Shaping a minibinder for a Holdemanella phage protein

How does a small protein grip a surface where greasy side chains lie among lysines and glutamates? It has to shield the hydrocarbon from water while leaving each charge either solvent or a partner. That is the problem posed by our target, an HK97-gp10 family putative phage morphogenesis protein from Holdemanella. Every structure and binding outcome here is computed, not measured.

The target sequence: MRVQIEGLAEMKKALTKKKVAVEKVASAVAKAGEKAEQTAKNLVPKDSGDLRDSIQHRFASGGKTIFIEALAKNKKGVEYAQYVEFGTKKHGDAQPFMRPAQSLGKKVLIEECKKLVETK

The starting binder, 69 residues long: SRRERILRDLDAFLSAMFPPPRPADGRLRFRGMSVDDAQRVVAFFATLEELIEAGELSLDEVRERLRRQ

Predicted structure:
């Protein structure tokens, strides 16, 4: 589900005044995704190399959207990254790696987009 | 007022842009960063610059809202 921002009319006016090239915006998204992927790999618990190796970024929705995914499966064929991320009362405390990676990717995206506005 | 609406939109925009990750079809992933979302971020910052130059917002108000993120 994509974020819908209120105040769309104000954003359309600003976008019209600032003719920022789509490829520069796409580059900002790619940088954010690459940083998020690297951060998730750095933070994931190291005692399971399979989980770390399964972390990837992927473009979808016609190349317009980047996702960060952790795809390792247990012996039952079930993806288990969510159990590591959020923890369970039965199997252990949360060891977040994807949420901190998203937070850093967000900061990178915001900073890169801010630079695009500042460039004349 | 126009100022209050824009400050509310700033808060909503920053809070909603990166929701917490949710499982999808048994897969841990989070809402993607998209070119469309990035264009909205660019437009949002351009709007803020316009309003600051026009005296409609203060730089301190913008800095305070961004610091909460």
């Amino acid at each position: 589900m994509r974020v819908q921002i209120e105040g769309l009319a104000e954003m359309k006016k600003a976008l019209t005044k600032k003719k920022v090239a789509v490829e520069k915006v796409a580059s900002a998204v790619a940088k954010a995704g690459e940083k998020a992927e690297q951060t998730a790999k750095n933070l994931v618990p190291k005692d399971s190399g399979d989980l770390r190796d399964s972390i990837q970024h992927r473009f979808a929705s016609g190349g317009k959207t980047i996702f960060i995914e952790a795809l390792a499966k247990n012996k039952k064929g079930v993806e288990y990254a969510q159990y590591v991320e959020f923890g369970t009362k039965k199997h252990g405390d949360a060891q977040p790696f994807m949420r901190p990676a998203q937070s850093l990717g967000k900061k990178v995206l915001i900073e890169e987009c801010k630079k695009l506005v500042e460039t004349k | 007022s126009r100022r209050e609406r824009i400050l509310r939109d700033l808060d909503a925009f920053l809070s909603a842009m990166f929701p917490p990750p949710r499982p999808a079809d048994g897969r841990l992933r989070f809402r993607g960063m998209s070119v469309d979302d990035a264009q909205r971020v660019v437009a949002f910052f351009a709007t803020l610059e316009e309003l600051i130059e026009a005296g409609e917002l203060s730089l301190d108000e913008v800095r305070e809202r961004l610091r909460r993120q």

Each mutant is made from the best design so far, which we call the current lead. Mutations are always in the binder, and the residues they touch are the target's.

1. Leu28, on the binder's second strand, lies against the target's Ala81, Gln82, Glu85 and Met98 and shares a backbone hydrogen bond with Ala70. Suppose L28I were present: would this be a poorer binder? No, it is predicted to be about as good as before. Ile28 gives up Glu85 and the hydrogen bond but reaches Phe86, perhaps an even trade. We keep leucine.

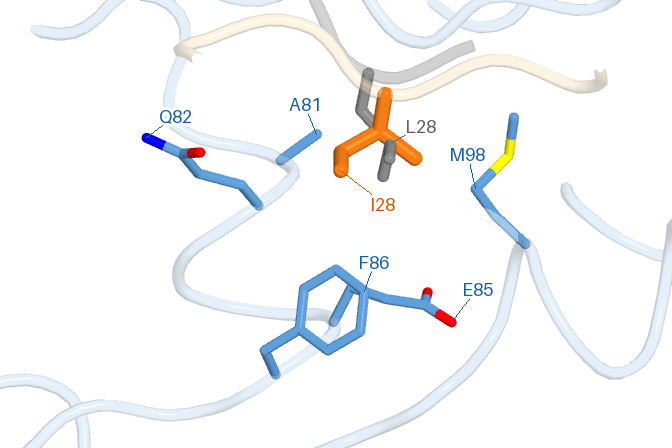
L28I with the target's Ala81, Gln82, Glu85, Phe86 and Met98, showing the old side chain in gray, the new in orange and target residues in blue. Here and below, any dashes link polar atoms that lie close in one sampled model; the text goes by what most predictions agree on, which may be fewer bonds.

2. On the binder's second helix, Thr47 grazes the target's Glu10, Met11 and Ala14, while Glu49 grazes Lys18, Val117 and Glu118. Is the version with T47A and E49D a better binder than the current lead? No, they are computed to be on par. Asp49 forms a salt bridge with Lys18 and Ala47 only brushes Ala14, so small effects may cancel. Neither is kept.

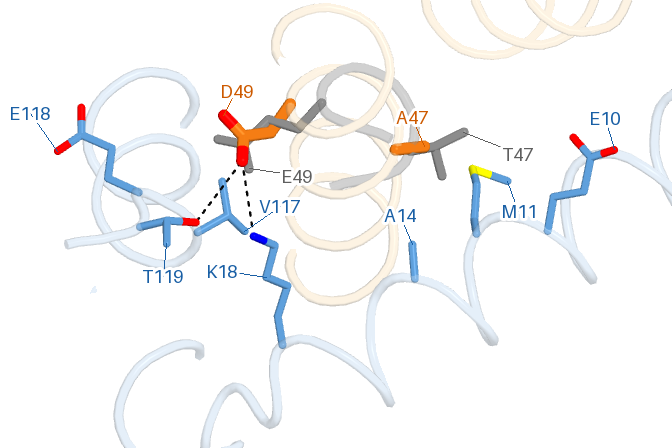
T47A and E49D with the target's Glu10, Met11, Ala14, Lys18, Val117 and Glu118.

3. On that same helix, Val41 touches the target's Cys113, and Thr47 hardly reaches Met11. Following V41I and T47V, how does the binder compare with the current lead? It is predicted to bind far better, and both mutations go forward. Ile41 adds Leu109 and Ile110, while Val47, with a methyl in place of a hydroxyl, settles on Met11. Burying more hydrocarbon probably helps, though this pair alone cannot apportion the credit.

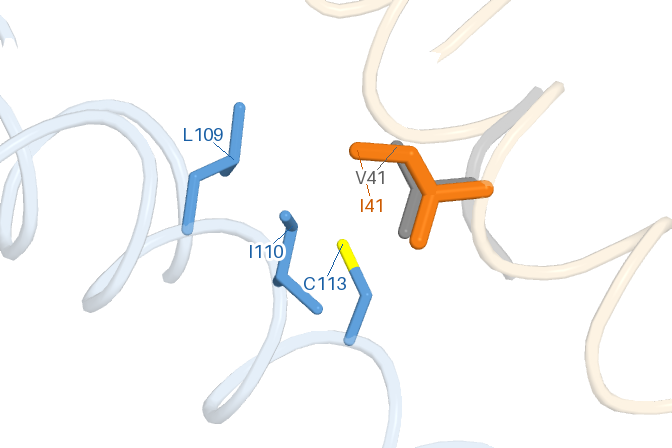
V41I with the target's Leu109, Ile110 and Cys113.

4. Met17, on the binder's first helix, rests on the target's Lys106, and Leu66, on its third, rests on Ile110. Are M17V and L66V bad news for binding? Yes, the prediction is worse, and we discard them. Neither valine holds a steady contact, which suggests that these shorter side chains cannot span the gap.

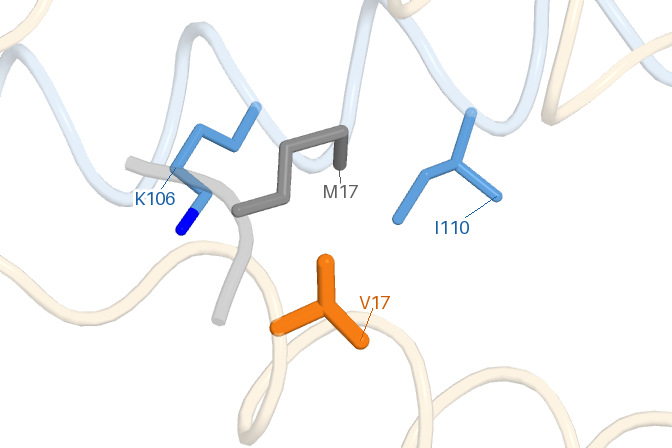
M17V with the target's Lys106 and Ile110.

5. Ile6, on the first helix, skims the target's Glu10, and Arg31, in a binder loop, skims Phe67 and Gln102. We need a binder at least as good as the current lead; does the mutant with I6H and R31L clear that bar? No, it is predicted to fall far short. His6 still skims Glu10 and Leu31 skims Phe67, which explains little. The harm may be indirect, since the binder's Gly26, Arg27 and Leu28 lose contacts with Gln82, Glu79 and Phe86, respectively.

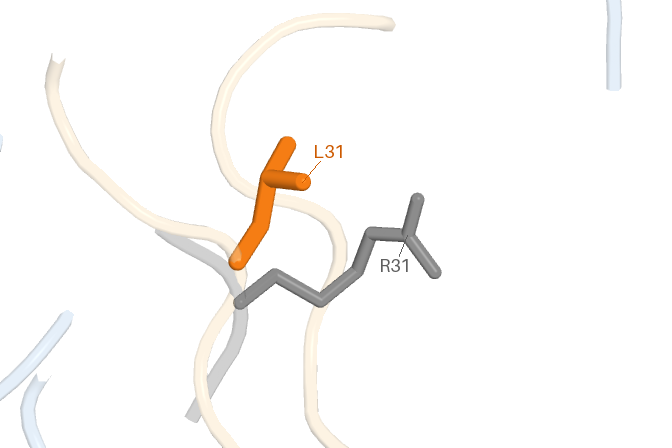
R31L, with no target residue near enough to draw.

6. Pro23, on the binder's first strand, leans on the target's Phe86. Is binding better after P23I, or not? Better, the prediction says, and this becomes the current lead. Ile23 lies against Gln82 instead, and the binder's Arg27 now nestles against Glu79. Isoleucine, branched close to the backbone, generally suits a strand better than proline does, which may help seat this segment.

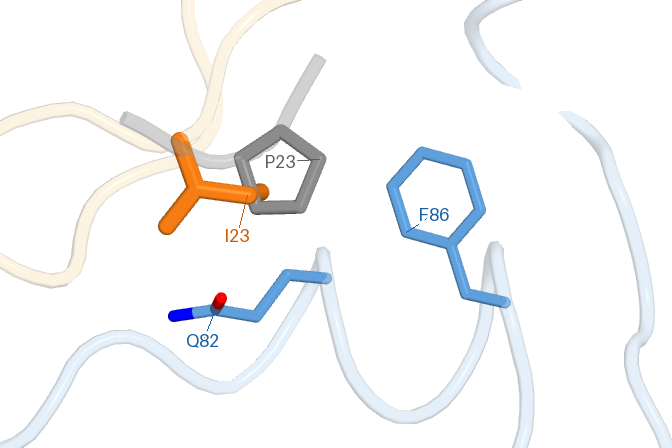
P23I with the target's Gln82 and Phe86.

7. Met33, in a binder loop, touches the target's Ala32, Ile66, Gly105 and Leu109, while Ile41 touches Leu109, Ile110 and Cys113. Suppose M33I and I41V were present: would binding suffer? No, it is predicted to improve, and we keep both. Ile33 fits against Val29, Ile66 and Leu109, retaining a backbone hydrogen bond with Ile66, and Val41 keeps only Cys113. Isoleucine may suit the patch around position 33 better, and the extra reach at 41 seems dispensable here.

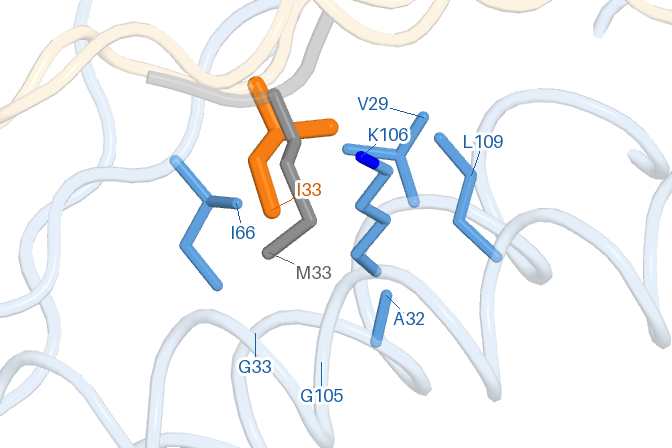
M33I with the target's Val29, Ala32, Ile66, Gly105 and Leu109.

8. The binder's Val47 now sits on the target's Glu10 and Met11. Is the V47A version a better binder than the current lead? No, it is computed to be a far poorer one. Ala47 scarcely reaches Met11 and Ala14, and the binder's Arg2 and Arg5 lose their salt bridges. Because this mutation comes alone, it shows that valine matters to the prediction, probably by covering Met11.

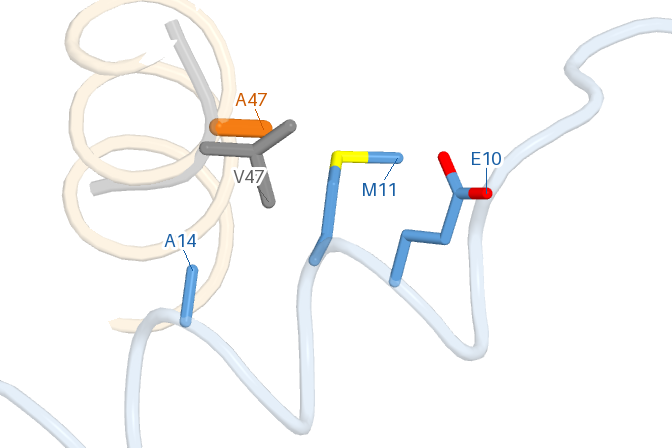
V47A with the target's Glu10, Met11 and Ala14.

9. Arg5, on the first helix, forms a salt bridge with the target's Glu6, while Arg31 brushes Met1 and Phe67. Following R5H and R31Q, how does the binder compare? It is expected to bind far worse. His5 touches Glu6 without the bridge, Gln31 stays peripheral, and the first helix loses contacts with Met1. A mostly uncharged histidine is a plausible culprit, but both mutants that replace Arg31 fare badly, so either position could matter.

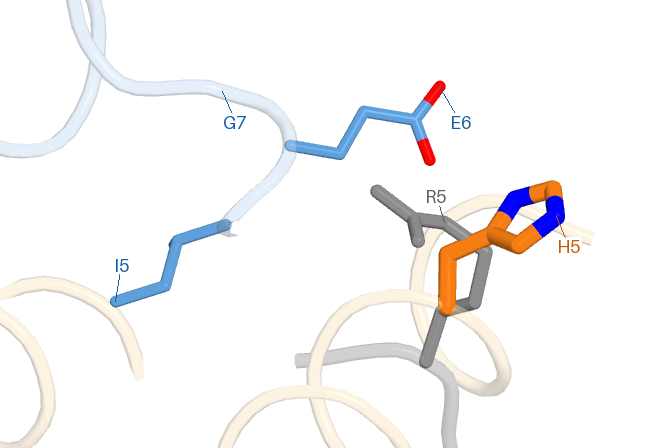
R5H with the target's Ile5, Glu6 and Gly7.

10. Leu14, on the first helix, meets the target's Ile110, and Phe18, in the following loop, covers Gln102, Lys106 and Leu109. Do L14V and F18L spell trouble for binding? Yes, serious trouble, by the prediction. Val14 and Leu18 gain backbone hydrogen bonds to Lys106 and Gln102, respectively, but Leu18 misses Leu109 and the helix loses contacts with Met1. The new bonds apparently cannot repay the lost hydrophobic bulk.

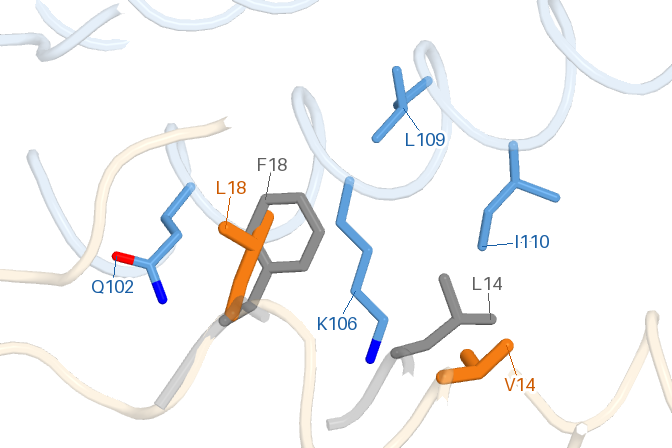
L14V and F18L with the target's Gln102, Lys106, Leu109 and Ile110.

11. The binder's Ile33 nests among the target's Val29, Ile66 and Leu109, and Ala46, on the second helix, meets Ala14. Does the mutant with I33F and A46R at least match the current lead? No, its computed binding falls well short. Phe33 leaves Val29 and Leu109 for neighbors including Gln102, Gly105 and Lys106, while Arg46 hydrogen-bonds to the backbone of Lys18. The ring may be too large for isoleucine's niche, though arginine could share the blame.

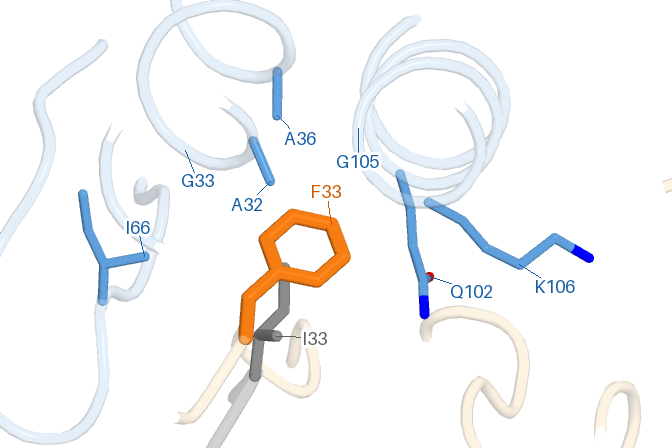
I33F with the target's Ala32, Gly33, Ile66, Gln102, Gly105 and Lys106.

12. Ile33 occupies that same niche, and Asp37, on the second helix, lightly touches the target's Met1. Is binding better after I33V and D37N, or not? It is not; the prediction is far worse. The mutant cannot be placed reliably on the target, so we have no contacts to tell us whether the shorter side chain or the lost charge is responsible.

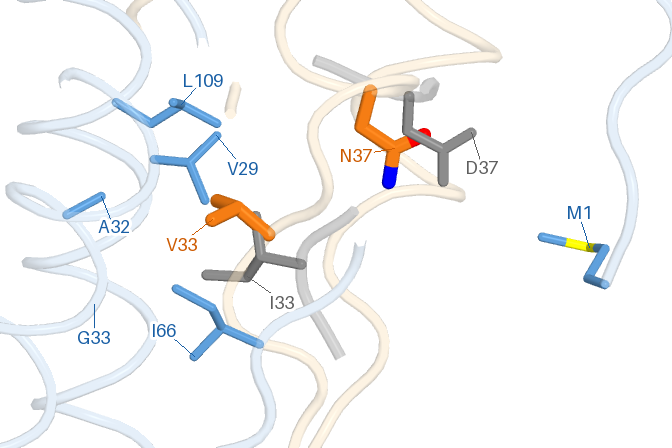
I33V and D37N with the target's Met1, Val29, Ala32, Ile66 and Leu109.

13. The binder's Glu49 pairs with the target's Lys18 and touches Val117, while Leu59, on the third helix, has no lasting contact. Suppose we make E49D and L59E: would the binder be poorer? No, it is predicted to be better, and both are carried forward. Asp49 keeps the salt bridge and also presses against Lys18, whereas Glu59 lies near the like-charged Glu118, hardly an obvious benefit. A snugger ion pair may help, but E49D brings no gain alongside T47A, so the cause remains open.

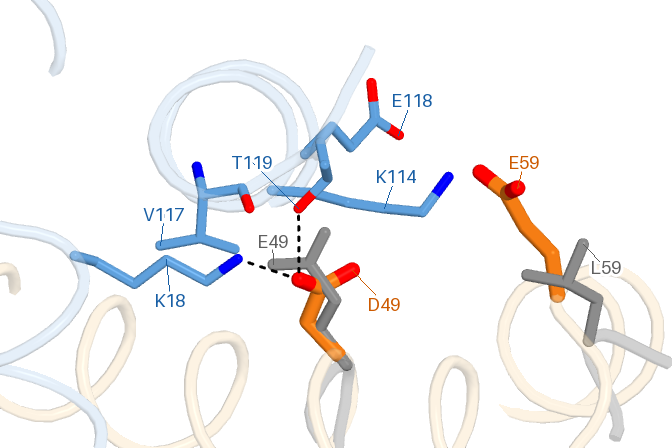
E49D and L59E with the target's Lys18, Lys114, Val117 and Glu118.

14. Asp60, on the binder's third helix, has no steady partner on the target. Is the D60E version better than the current lead? No, the two are modelled as on par. Glu60 finds no partner either, and keeping the same charge away from the interface probably changes little. Aspartate stays.

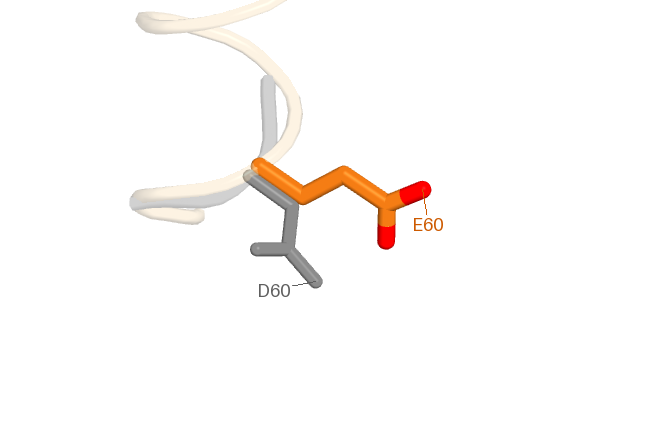
D60E, with no target residue close enough to show.

15. Ala24, on the first strand, makes no regular contact, while Val41 touches the target's Cys113. Following A24E and V41I, how does binding compare? It is predicted to be worse. Glu24 remains unengaged, and Ile41 gains Leu109 as the binder's Phe18 loses it. The two may compete for space, or the new charge may be costly; extra bulk at 41 is no dependable advantage.

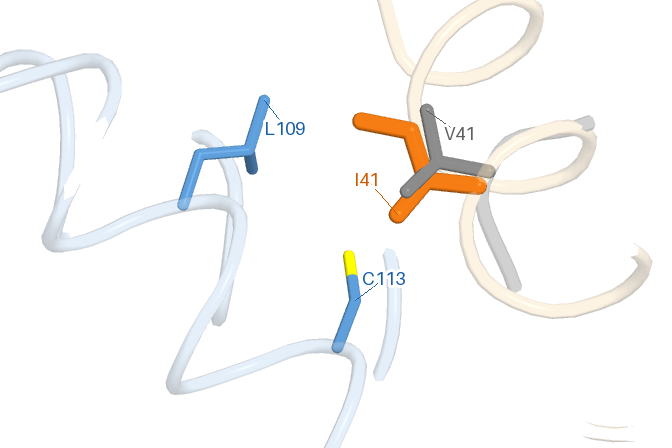
V41I with the target's Leu109 and Cys113.

16. The binder's Met17 now spans the target's Met1 and Leu109, and Gln39, on the second helix, lies on Val25. Are M17S and Q39R bad news? Yes, predicted binding is far worse. Arg39 still touches Val25, but Ser17 holds nothing steadily, and the binder's Phe13 and Ala16 also lose Met1. As with valine earlier, a short side chain at 17 is the suspect, although neither replacement is tested alone.

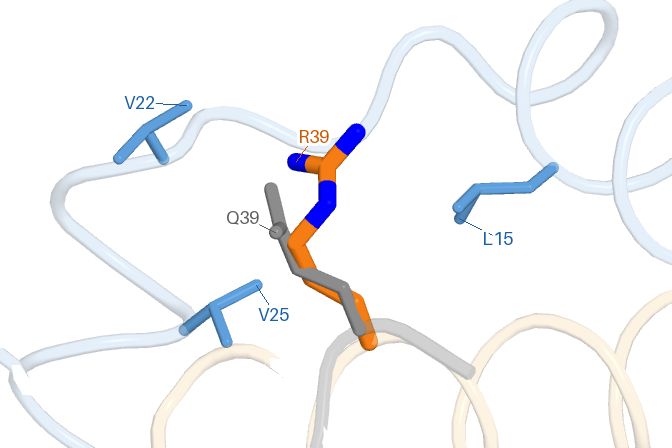
Q39R with the target's Leu15, Val22 and Val25.

17. Leu10, on the binder's first helix, has no steady contact, while Arg40, on its second, lies across the target's Ile5 and Met11. Does the mutant with L10F and R40I meet the standard of the current lead? Yes, it is computed to match it, and the lead stands. Phe10 stays out of the interface and Ile40 only grazes Ile5, suggesting that arginine's contacts here are not essential.

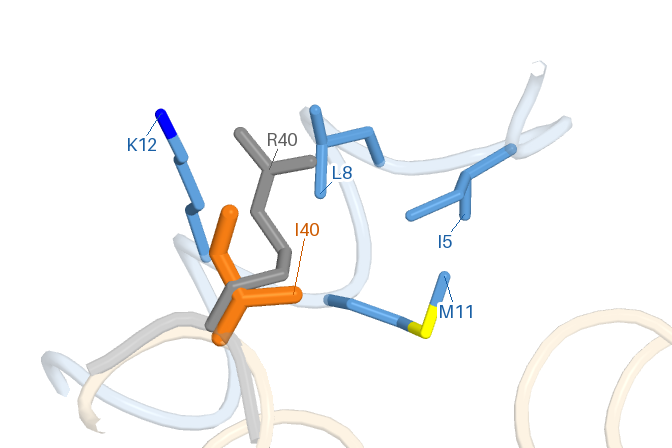
R40I with the target's Ile5, Leu8, Met11 and Lys12.

18. Val42, on the second helix, touches the target's Leu15, Val20 and Cys113. Is binding better after V42A, or not? Not better; the prediction is about the same, so valine stays. Ala42 only brushes Leu15, Cys113 and Val117, but new contacts elsewhere, such as the binder's Val35 with Val25, may compensate. Compare V47A: the same chemical change can have very different costs along one helix.

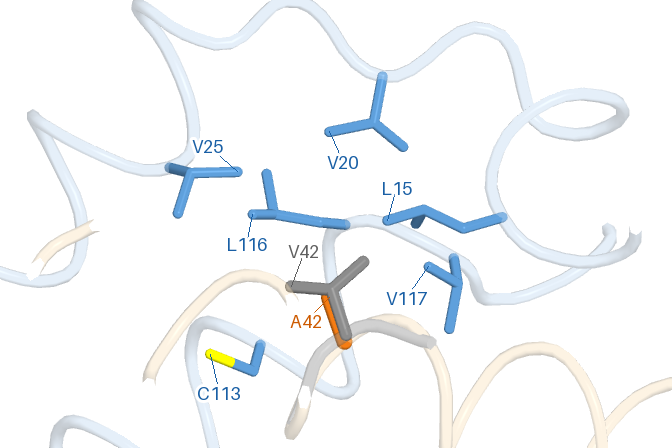
V42A with the target's Leu15, Val20, Cys113 and Val117.

19. On the second helix, Val35 meets the target's Ala26, Val29 and Lys64, and Ala43 meets Met11 and Leu15. Suppose V35L and A43D were present: would this be a poorer binder? Yes, far poorer, according to the prediction. Leu35 trades Val29 for Val22 and Val25, keeping a backbone hydrogen bond with Lys64, while Asp43 stays against Met11 and Leu15. Pressing a charge onto those oily residues is the likely cost, though leucine may contribute.

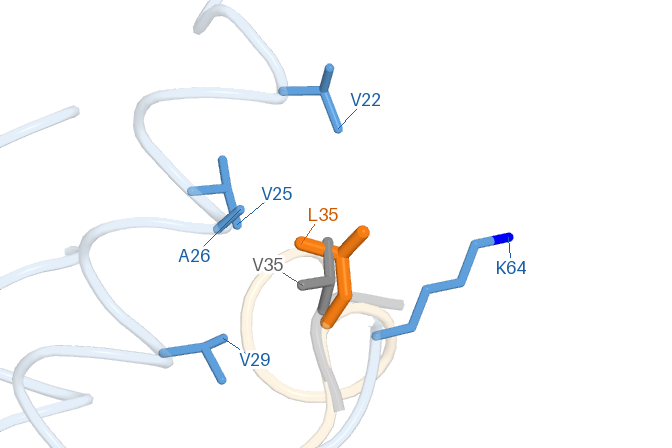
V35L with the target's Val22, Val25, Ala26, Val29 and Lys64.

The best design overall is mutant 13, which is predicted to bind far better than the start and has a confidently modelled interface. It carries P23I, M33I, T47V, E49D and L59E, with position 41 back at valine.

Its sequence: SRRERILRDLDAFLSAMFPPPRIADGRLRFRGISVDDAQRVVAFFAVLDELIEAGELSEDEVRERLRRQ

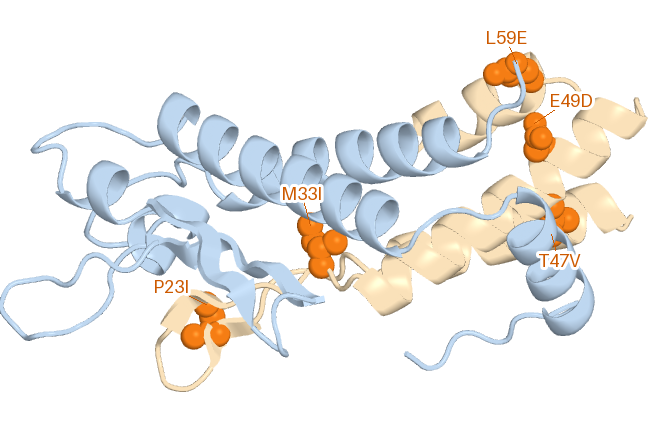
The final complex, with the target in pale blue, the binder in pale orange and the side chains that differ from the start as orange spheres.

So what does this target want? The predictions favor hydrophobic side chains sized to their places. The clearest case is the binder's Val47 over the target's Met11, followed by Ile23 on the strand beside Gln82. Paired mutations point, less surely, to Ile33 among the target's Val29, Ile66 and Leu109, and to substantial side chains at binder positions 14, 17, 18 and 66, facing the target helix that bears Lys106, Leu109 and Ile110.

Around that core, the predictions favor complementary charges, with the binder's Arg5 at the target's Glu6 and an acid at binder position 49 beside Lys18. Binder positions 10, 28, 40, 42 and 60 tolerate the replacements tried. The predictions argue against trimming Val47 and, more tentatively, against shortening Met17 or Phe18, resizing Ile33, replacing Arg5 or Arg31, or putting a charge where the small Ala43 meets the target's Met11 and Leu15.